The site on the SEA domain of mouse uromodulin-like 1 poses a problem of mixed chemistry. A loop bearing aspartate, cysteine and serines runs into a helix that presents glutamate, tryptophan and arginine, so a binder meets polar, aromatic and charged groups within a short stretch.

Target sequence: DAQVFQVTIRIMDRNLTEQILDCSSGEFWNFSRQLFHEVQNSFPQAISDLYRQGRLRMQIVSLQAGSLVVTLRLTLQDPDFSVGVHTLTPMLPVLSVSNVFQVDQQRTFVQDWDE

Starting minibinder, 94 residues: MSELLERFAARAEPLLRARGFRYRISRHRHRDADSGEPYDAVLVEIDGEPAFFTRQSDGSTTAMVFANNGDLLESDDAEELAAFVDEQLALLER

Here is the predicted structure of the unmutated complex.
């Protein structure tokens, strides 16, 4: 069974551009790679283990104005332990001190995927 | 369109079909925003969402294939680039 979460990240030192919105352009893919590296590095160990096992997928599902607001969908496949929003919230302070992105901690959060 | 990217697309498309994905392959040309260097690209979408992006700059002998999980591979071999796609498709099927 899959569990799905949403991570919303507000990045203050980036702007919404036509290029970053265009998945046919390198700018979208370069940004997504940088973001995924920072998010991966922020995971608690148990979540990092799931990622290395190929049991966690990350997808950018929206990019919106507000400096840059990113919505990520995290899909976890058959974890060996109980996973909830509280399992993921420790990633948030790590993201907030990123050397790559200036993250607005007050506008960065995790919630259950509600679709 | 670069010859390497065309060979990549030719090898990747059967892999998508064999696994039964609903996909679209499109070709693009852009300029890198930082360097200004022109490049060719192949975009693969699965179920209307971006899945793979393979680009080659005009001055490069290699291409880079990005997966929508942050992984990438740089190679001058279309078979290796397509094998990366196949490996990533197996992860999607899990």
């Amino acid at each position: 069974d899959a569990q799905v979460f949403q991570v919303t990240i507000r990045i203050m030192d980036r702007n919404l551009t036509e290029q970053i919105l265009d998945c046919s352009s390198g700018e979208f893919w370069n940004f997504s790679r940088q973001l995924f590296h920072e998010v991966q590095n922020s995971f608690p160990q148990a979540i990092s283990d799931l990622y290395r096992q190929g049991r966690l997928r990350m997808q950018i599902v929206s990019l919106q104005a507000g400096s840059l607001v990113v919505t990520l969908r995290l899909t976890l496949q058959d974890p060996d332990f109980s996973v909830g929003v509280h399992t993921l919230t420790p990633m948030l302070p790590v993201l907030s001190v990123s050397n790559v992105f200036q993250v607005d901690q007050q506008r960065t959060f995790v919630q259950d995927w509600d679709e | 369109m670069s010859e390497l990217l065309e060979r990549f697309a030719a090898r990747a498309e059967p892999l998508l079909r064999a696994r039964g994905f609903r996909y679209r392959i499109s070709r693009h040309r852009h300029r890198d925003a930082d360097s200004g260097e022109p490049y060719d690209a192949v975009l693969v979408e699965i179920d209307g969402e971006p899945a793979f992006f393979t680009r080659q700059s005009d001055g490069s002998t290699t291409a880079m294939v990005f997966a929508n999980n942050g992984d990438l591979l740089e190679s001058d071999d279309a078979e290796e680039l397509a094998a990366f796609v196949d490996e990533q498709l197996a992860l999607l099927e899990r």

All structures and binding effects described here are computed predictions, not laboratory measurements.

At the start, the binder's first strand meets the target loop through binder H28 and H30. Binder P50, F53, F66 and N68 gather around target W29, and binder L72 lies against target R33. Mutations always refer to the binder. Each mutant is built on and compared with the reference, the best design so far.

S57P+T61S ranks level with the starting design. Binder position 57, in the third strand, and position 61, in a loop, make no lasting contact with the target before or after. Proline restricts the backbone and serine removes a methyl group, but together they have no evident effect. The reference is unchanged.

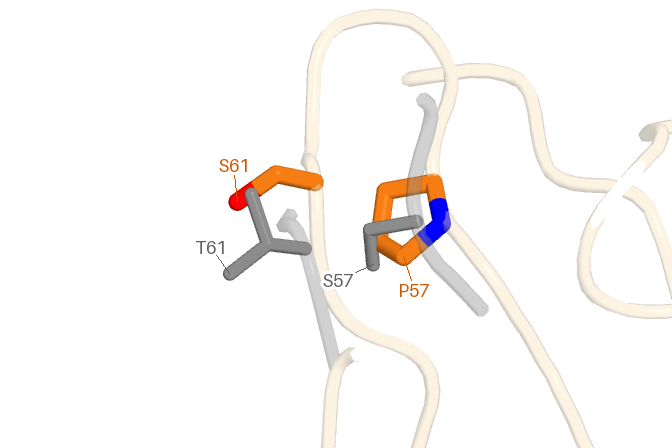
S57P+T61S, with old side chains in gray and new ones in orange; target residues, blue in these close-ups, are too distant to appear here. These views use one predicted model apiece and draw its polar contacts as dashes; the discussion ignores those that don't recur across predictions.

H30K+F53L is expected to help binding and becomes the reference. In the first strand, binder H30 hydrogen-bonds to the side chain and backbone of target S24 and rests against target S25. Lysine keeps the side-chain bond, packs against S24 and forms a salt bridge with target D22. In the third strand, binder F53 spans target S24, S25, G26 and W29, whereas the smaller leucine touches only S24 and W29. The backbone of binder G70 also gains a hydrogen bond to target R33. Pairing a long, positive side chain with the loop's aspartate is a plausible source of the gain, but neither mutation is tested alone.

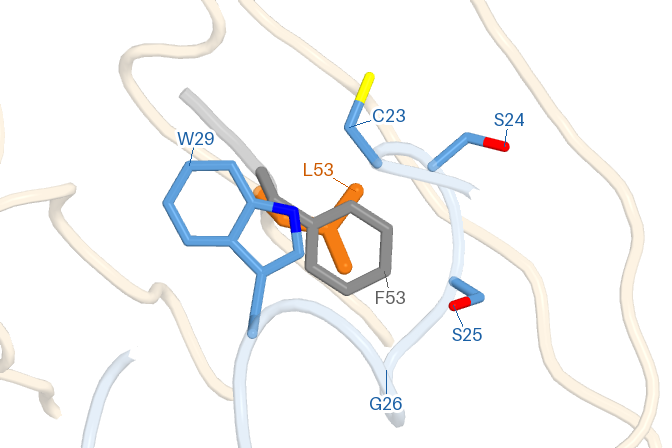
F53L beside target C23, S24, S25, G26 and W29.

D32S+Q88F leaves the ranking about where it is, and the pair is not kept. Binder D32, in the first strand, sits near the similarly negative target E27. Serine removes that charge and only grazes the glutamate. Position 88, in the binder's second helix, has no stable target contact as either residue. Relieving a repulsion looks attractive, but this one may cost little, perhaps because water screens it.

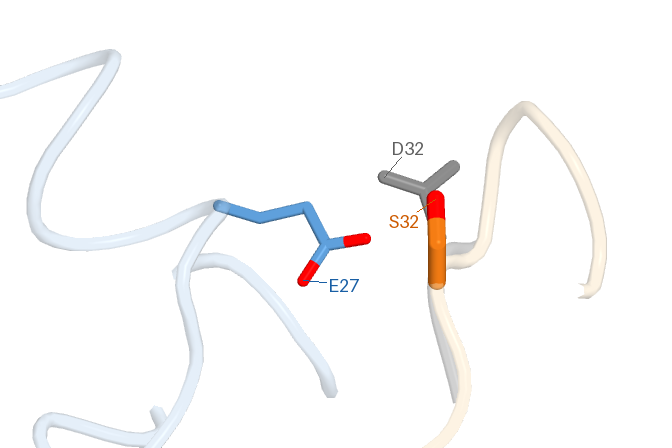
D32S next to target E27.

L81A ranks higher and is carried forward. Neither leucine nor alanine at this position in the second helix holds a contact with the target, so the contacts do not explain the gain. The smaller side chain might alter how the helix settles within the binder.

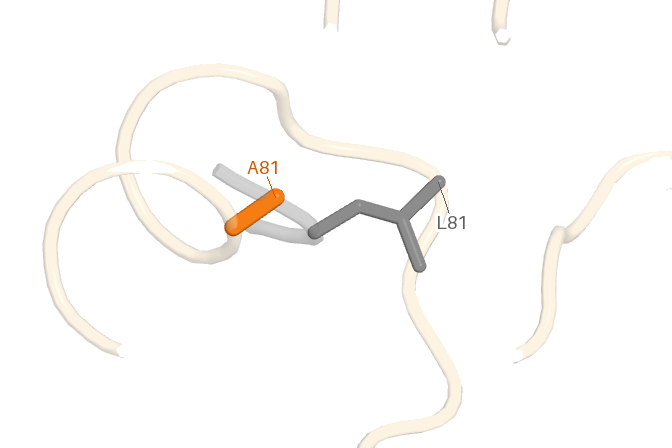
L81A, with no target residue near enough to show.

L91S is expected to hurt, so the reference keeps its leucine. Binder L91, late in the second helix, just brushes target G54, and serine has no persistent contact. Elsewhere, binder R94 gains a hydrogen bond to the backbone of target G54, while binder F66 loses its packing against target N30. A small polar residue may support the local packing less well than leucine.

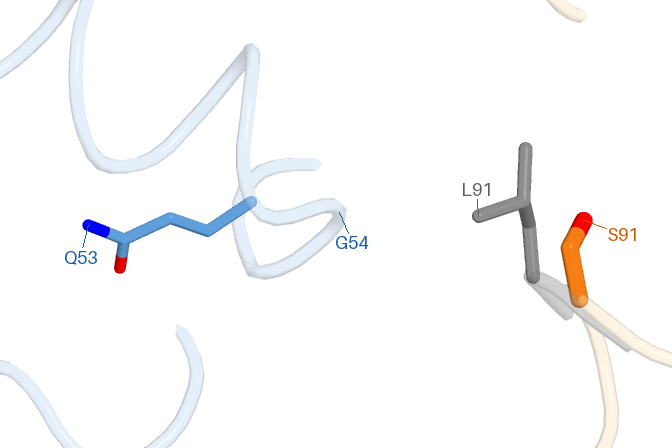
L91S near target Q53 and G54.

With G48D+L91F, the ranking hardly moves, and the reference stands. Binder loop position 48 stays out of regular contact with the target. Phenylalanine at 91 packs against target G54 more fully than leucine does, but binder N68 loses contact with target W29. Taken with the serine mutant, this suggests that position 91 suits a hydrophobic residue, with no clear reward for extra bulk.

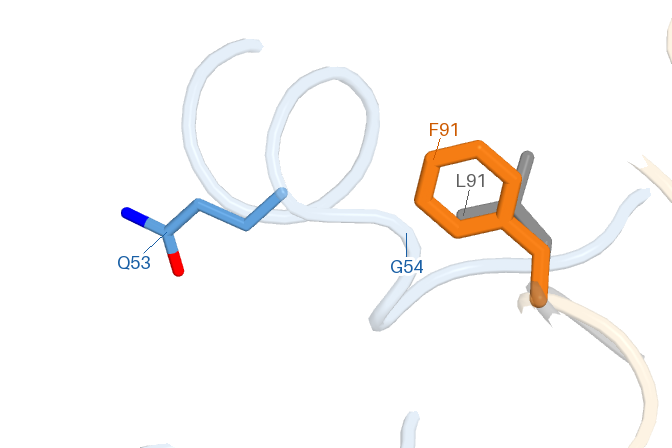
L91F near target Q53 and G54.

A51V+F66Y ranks about even with the reference and is set aside. Binder position 51, in the third strand, only skims target W29 as either alanine or valine. In the fourth strand, binder F66 lies against target W29 and N30 in the reference. Tyrosine preserves that packing, reaches target R33 and adds a hydrogen bond to N30. The backbones of binder L92 and R94 also gain hydrogen bonds to target R57 and Q77, respectively. These extra contacts bring no net predicted benefit.

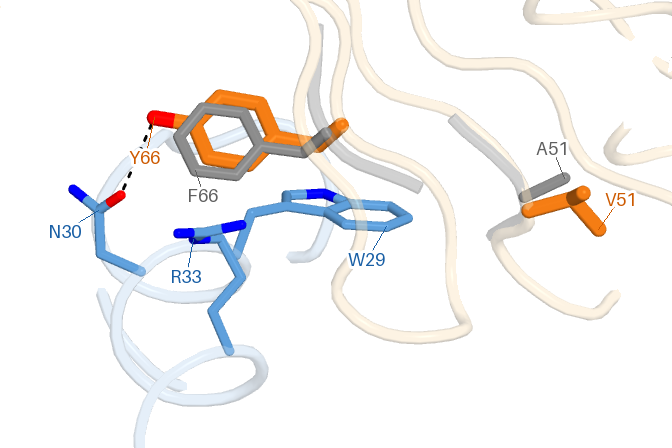
A51V+F66Y with target W29, N30 and R33.

F66Y alone is expected to make little difference and is not retained. The ring still meets target W29 and N30, and the hydrogen bond to N30 appears again, while binder L43 loses its packing against target S24. The new bond may do little more than repay the cost of taking polar groups out of water.

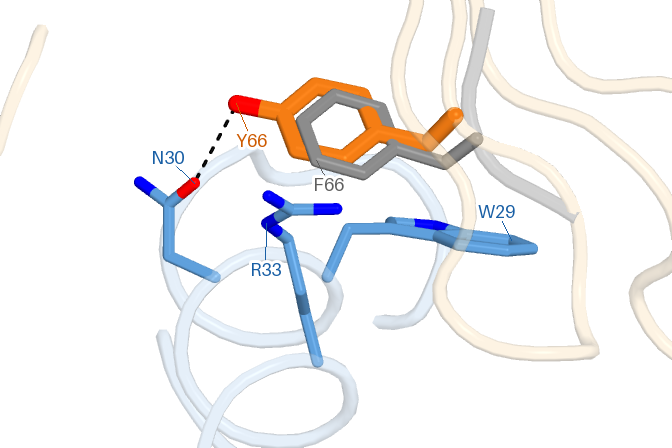
F66Y with target W29, N30 and R33.

D71V ranks lower and is dropped. Both aspartate and valine at this fifth-strand position make only glancing contact with target R33. The contact changes lie elsewhere: binder A33 loses its packing and backbone hydrogen bond with target E27, and binder D32 is no longer close to that glutamate. The mutation may shift the binder enough to loosen this edge of the interface, at a cost greater than any relief of repulsion.

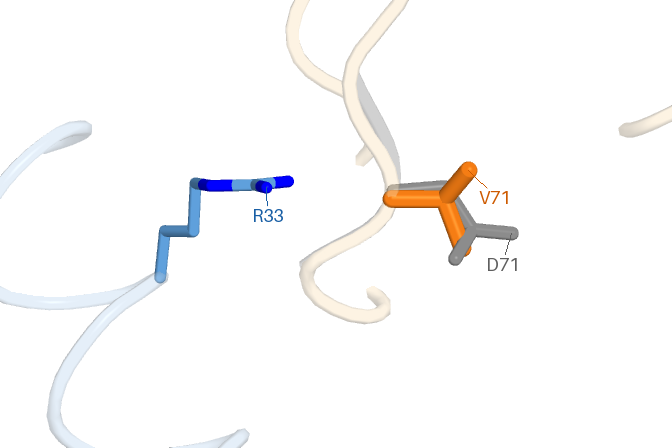
D71V beside target R33.

F66K is expected to hurt badly, and the reference stays. Phenylalanine packs against target W29 and N30, but with lysine the complex has no reliable predicted arrangement, so new contacts cannot be read. The likely problem is the loss of a flat aromatic surface beside the tryptophan, possibly worsened by placing a positive charge near target R33.

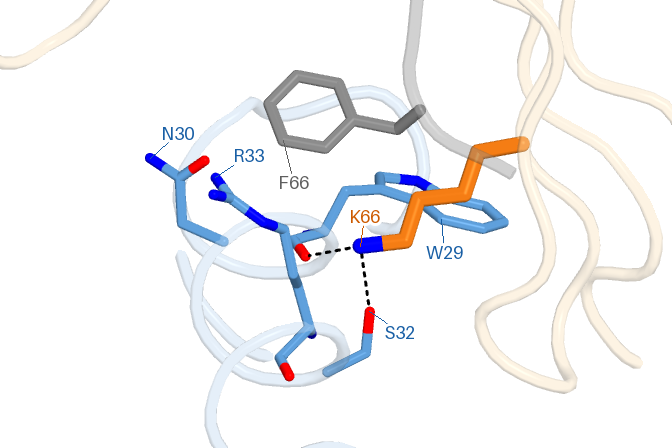
F66K with target W29, N30, S32 and R33.

A33P+A51V ranks slightly lower and is not adopted. In a binder loop, proline retains alanine's packing against target Q19 and E27 but loses the backbone hydrogen bond to E27. Binder V51 again makes only marginal contact with target W29. The backbones of binder L92 and R94 gain hydrogen bonds to target R57, and binder L43 loses contact with target S24. Proline has no backbone NH to donate, which offers a reasonable explanation, although its effect is not isolated.

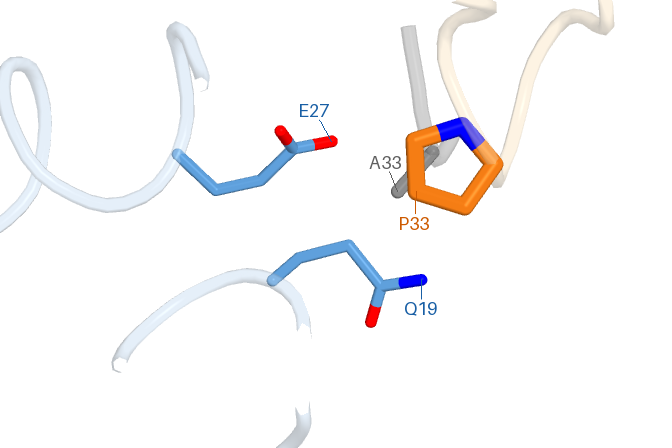
A33P beside target Q19 and E27.

For R31K, the expected effect is neutral, so arginine stays. Either positive side chain at this first-strand position scarcely reaches target E27. A backbone hydrogen bond from binder L92 to target R57 appears once more without lifting the rank.

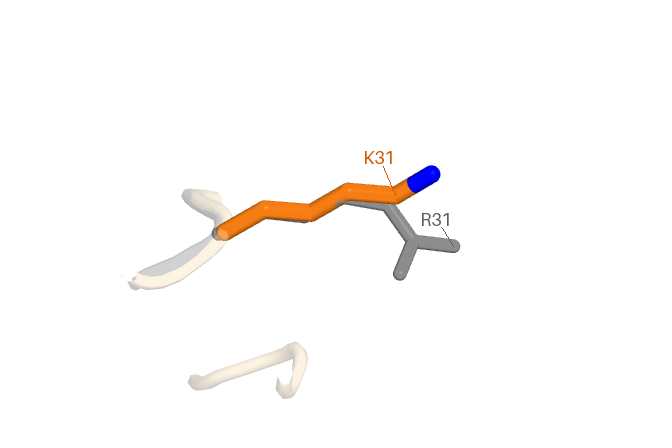
R31K, with no target residue close enough to be drawn.

F66Y+E93R ranks slightly higher and becomes the reference. Binder Y66 keeps the packing against target W29 and N30, extends it to target R33 and hydrogen-bonds to N30. Position 93, in the binder's second helix, reverses charge without a steady target contact in either form. Since tyrosine alone is neutral, the small gain may come from E93R or from the combination, and the contacts do not settle which.

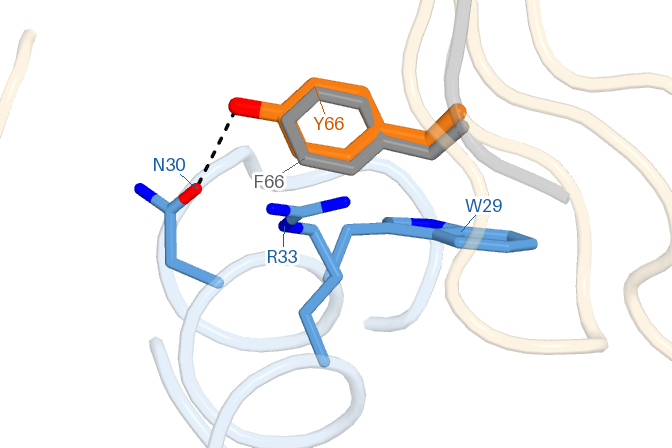
F66Y against target W29, N30 and R33.

H28F ranks alongside the reference and is not kept. Either ring at this first-strand position lies against target S24. Binder K30 gains contact with target S25, and binder R93 packs against target Q77 while approaching the like charge of target R55. Binder P50 loses contact with target F28. These shifts may offset one another, and position 28 appears to accept either ring.

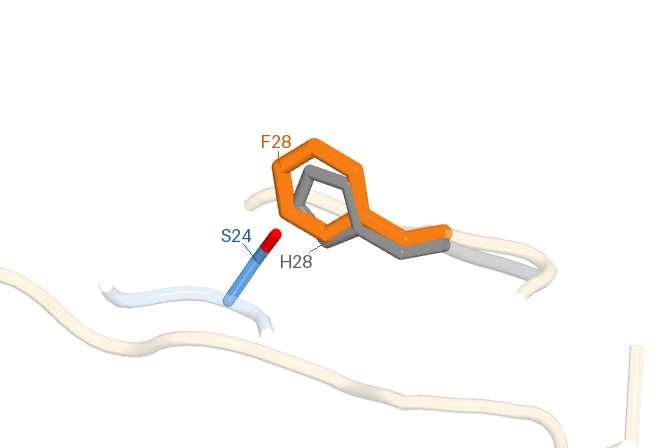
H28F beside target S24.

The best design overall carries H30K+F53L+F66Y+L81A+E93R. It ranks far higher than the start, and its interface is predicted with confidence.

Final sequence: MSELLERFAARAEPLLRARGFRYRISRHRKRDADSGEPYDAVLVEIDGEPAFLTRQSDGSTTAMVYANNGDLLESDDAEEAAAFVDEQLALLRR

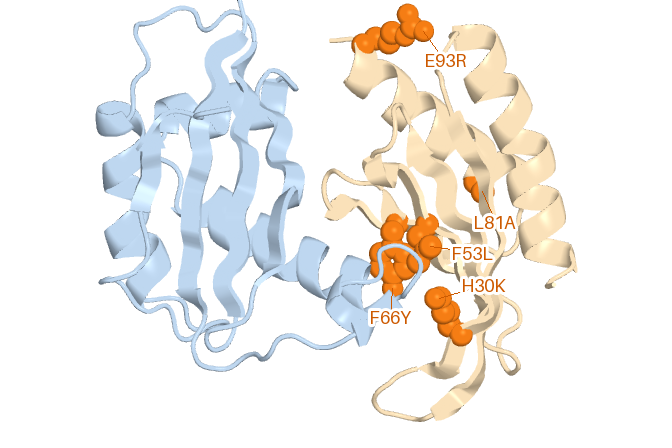
The final complex, with the target in pale blue, the binder in pale orange and side chains that differ from the start as orange spheres.

The predictions favor a binder that offers polar partners to the target loop and a largely nonpolar surface to target W29. At the loop, binder K30 pairs with target D22 and S24, a choice favored together with leucine at binder 53. A ring at binder 28 covers target S24, and binder L43 and P50 cover target C23. Around target W29, binder P50, L53 and N68 join an aromatic residue at 66, where phenylalanine and tyrosine both serve. Binder L72 rests against target R33. Hydrogen bonds complete the interface, from the backbones of binder A33, N69 and G70 to target E27, Y51 and R33, respectively, and from binder Y39 to the backbone of target G26.

Away from direct contact, the predictions favor alanine at binder 81 and, tentatively, arginine at 93 alongside Y66. The binder changes they argue against are lysine at 66 above all, then serine at 91, valine at 71 and, less certainly, proline at 33. Extra hydrogen bonds from the binder's C-terminal end are no sign in themselves of better predicted binding.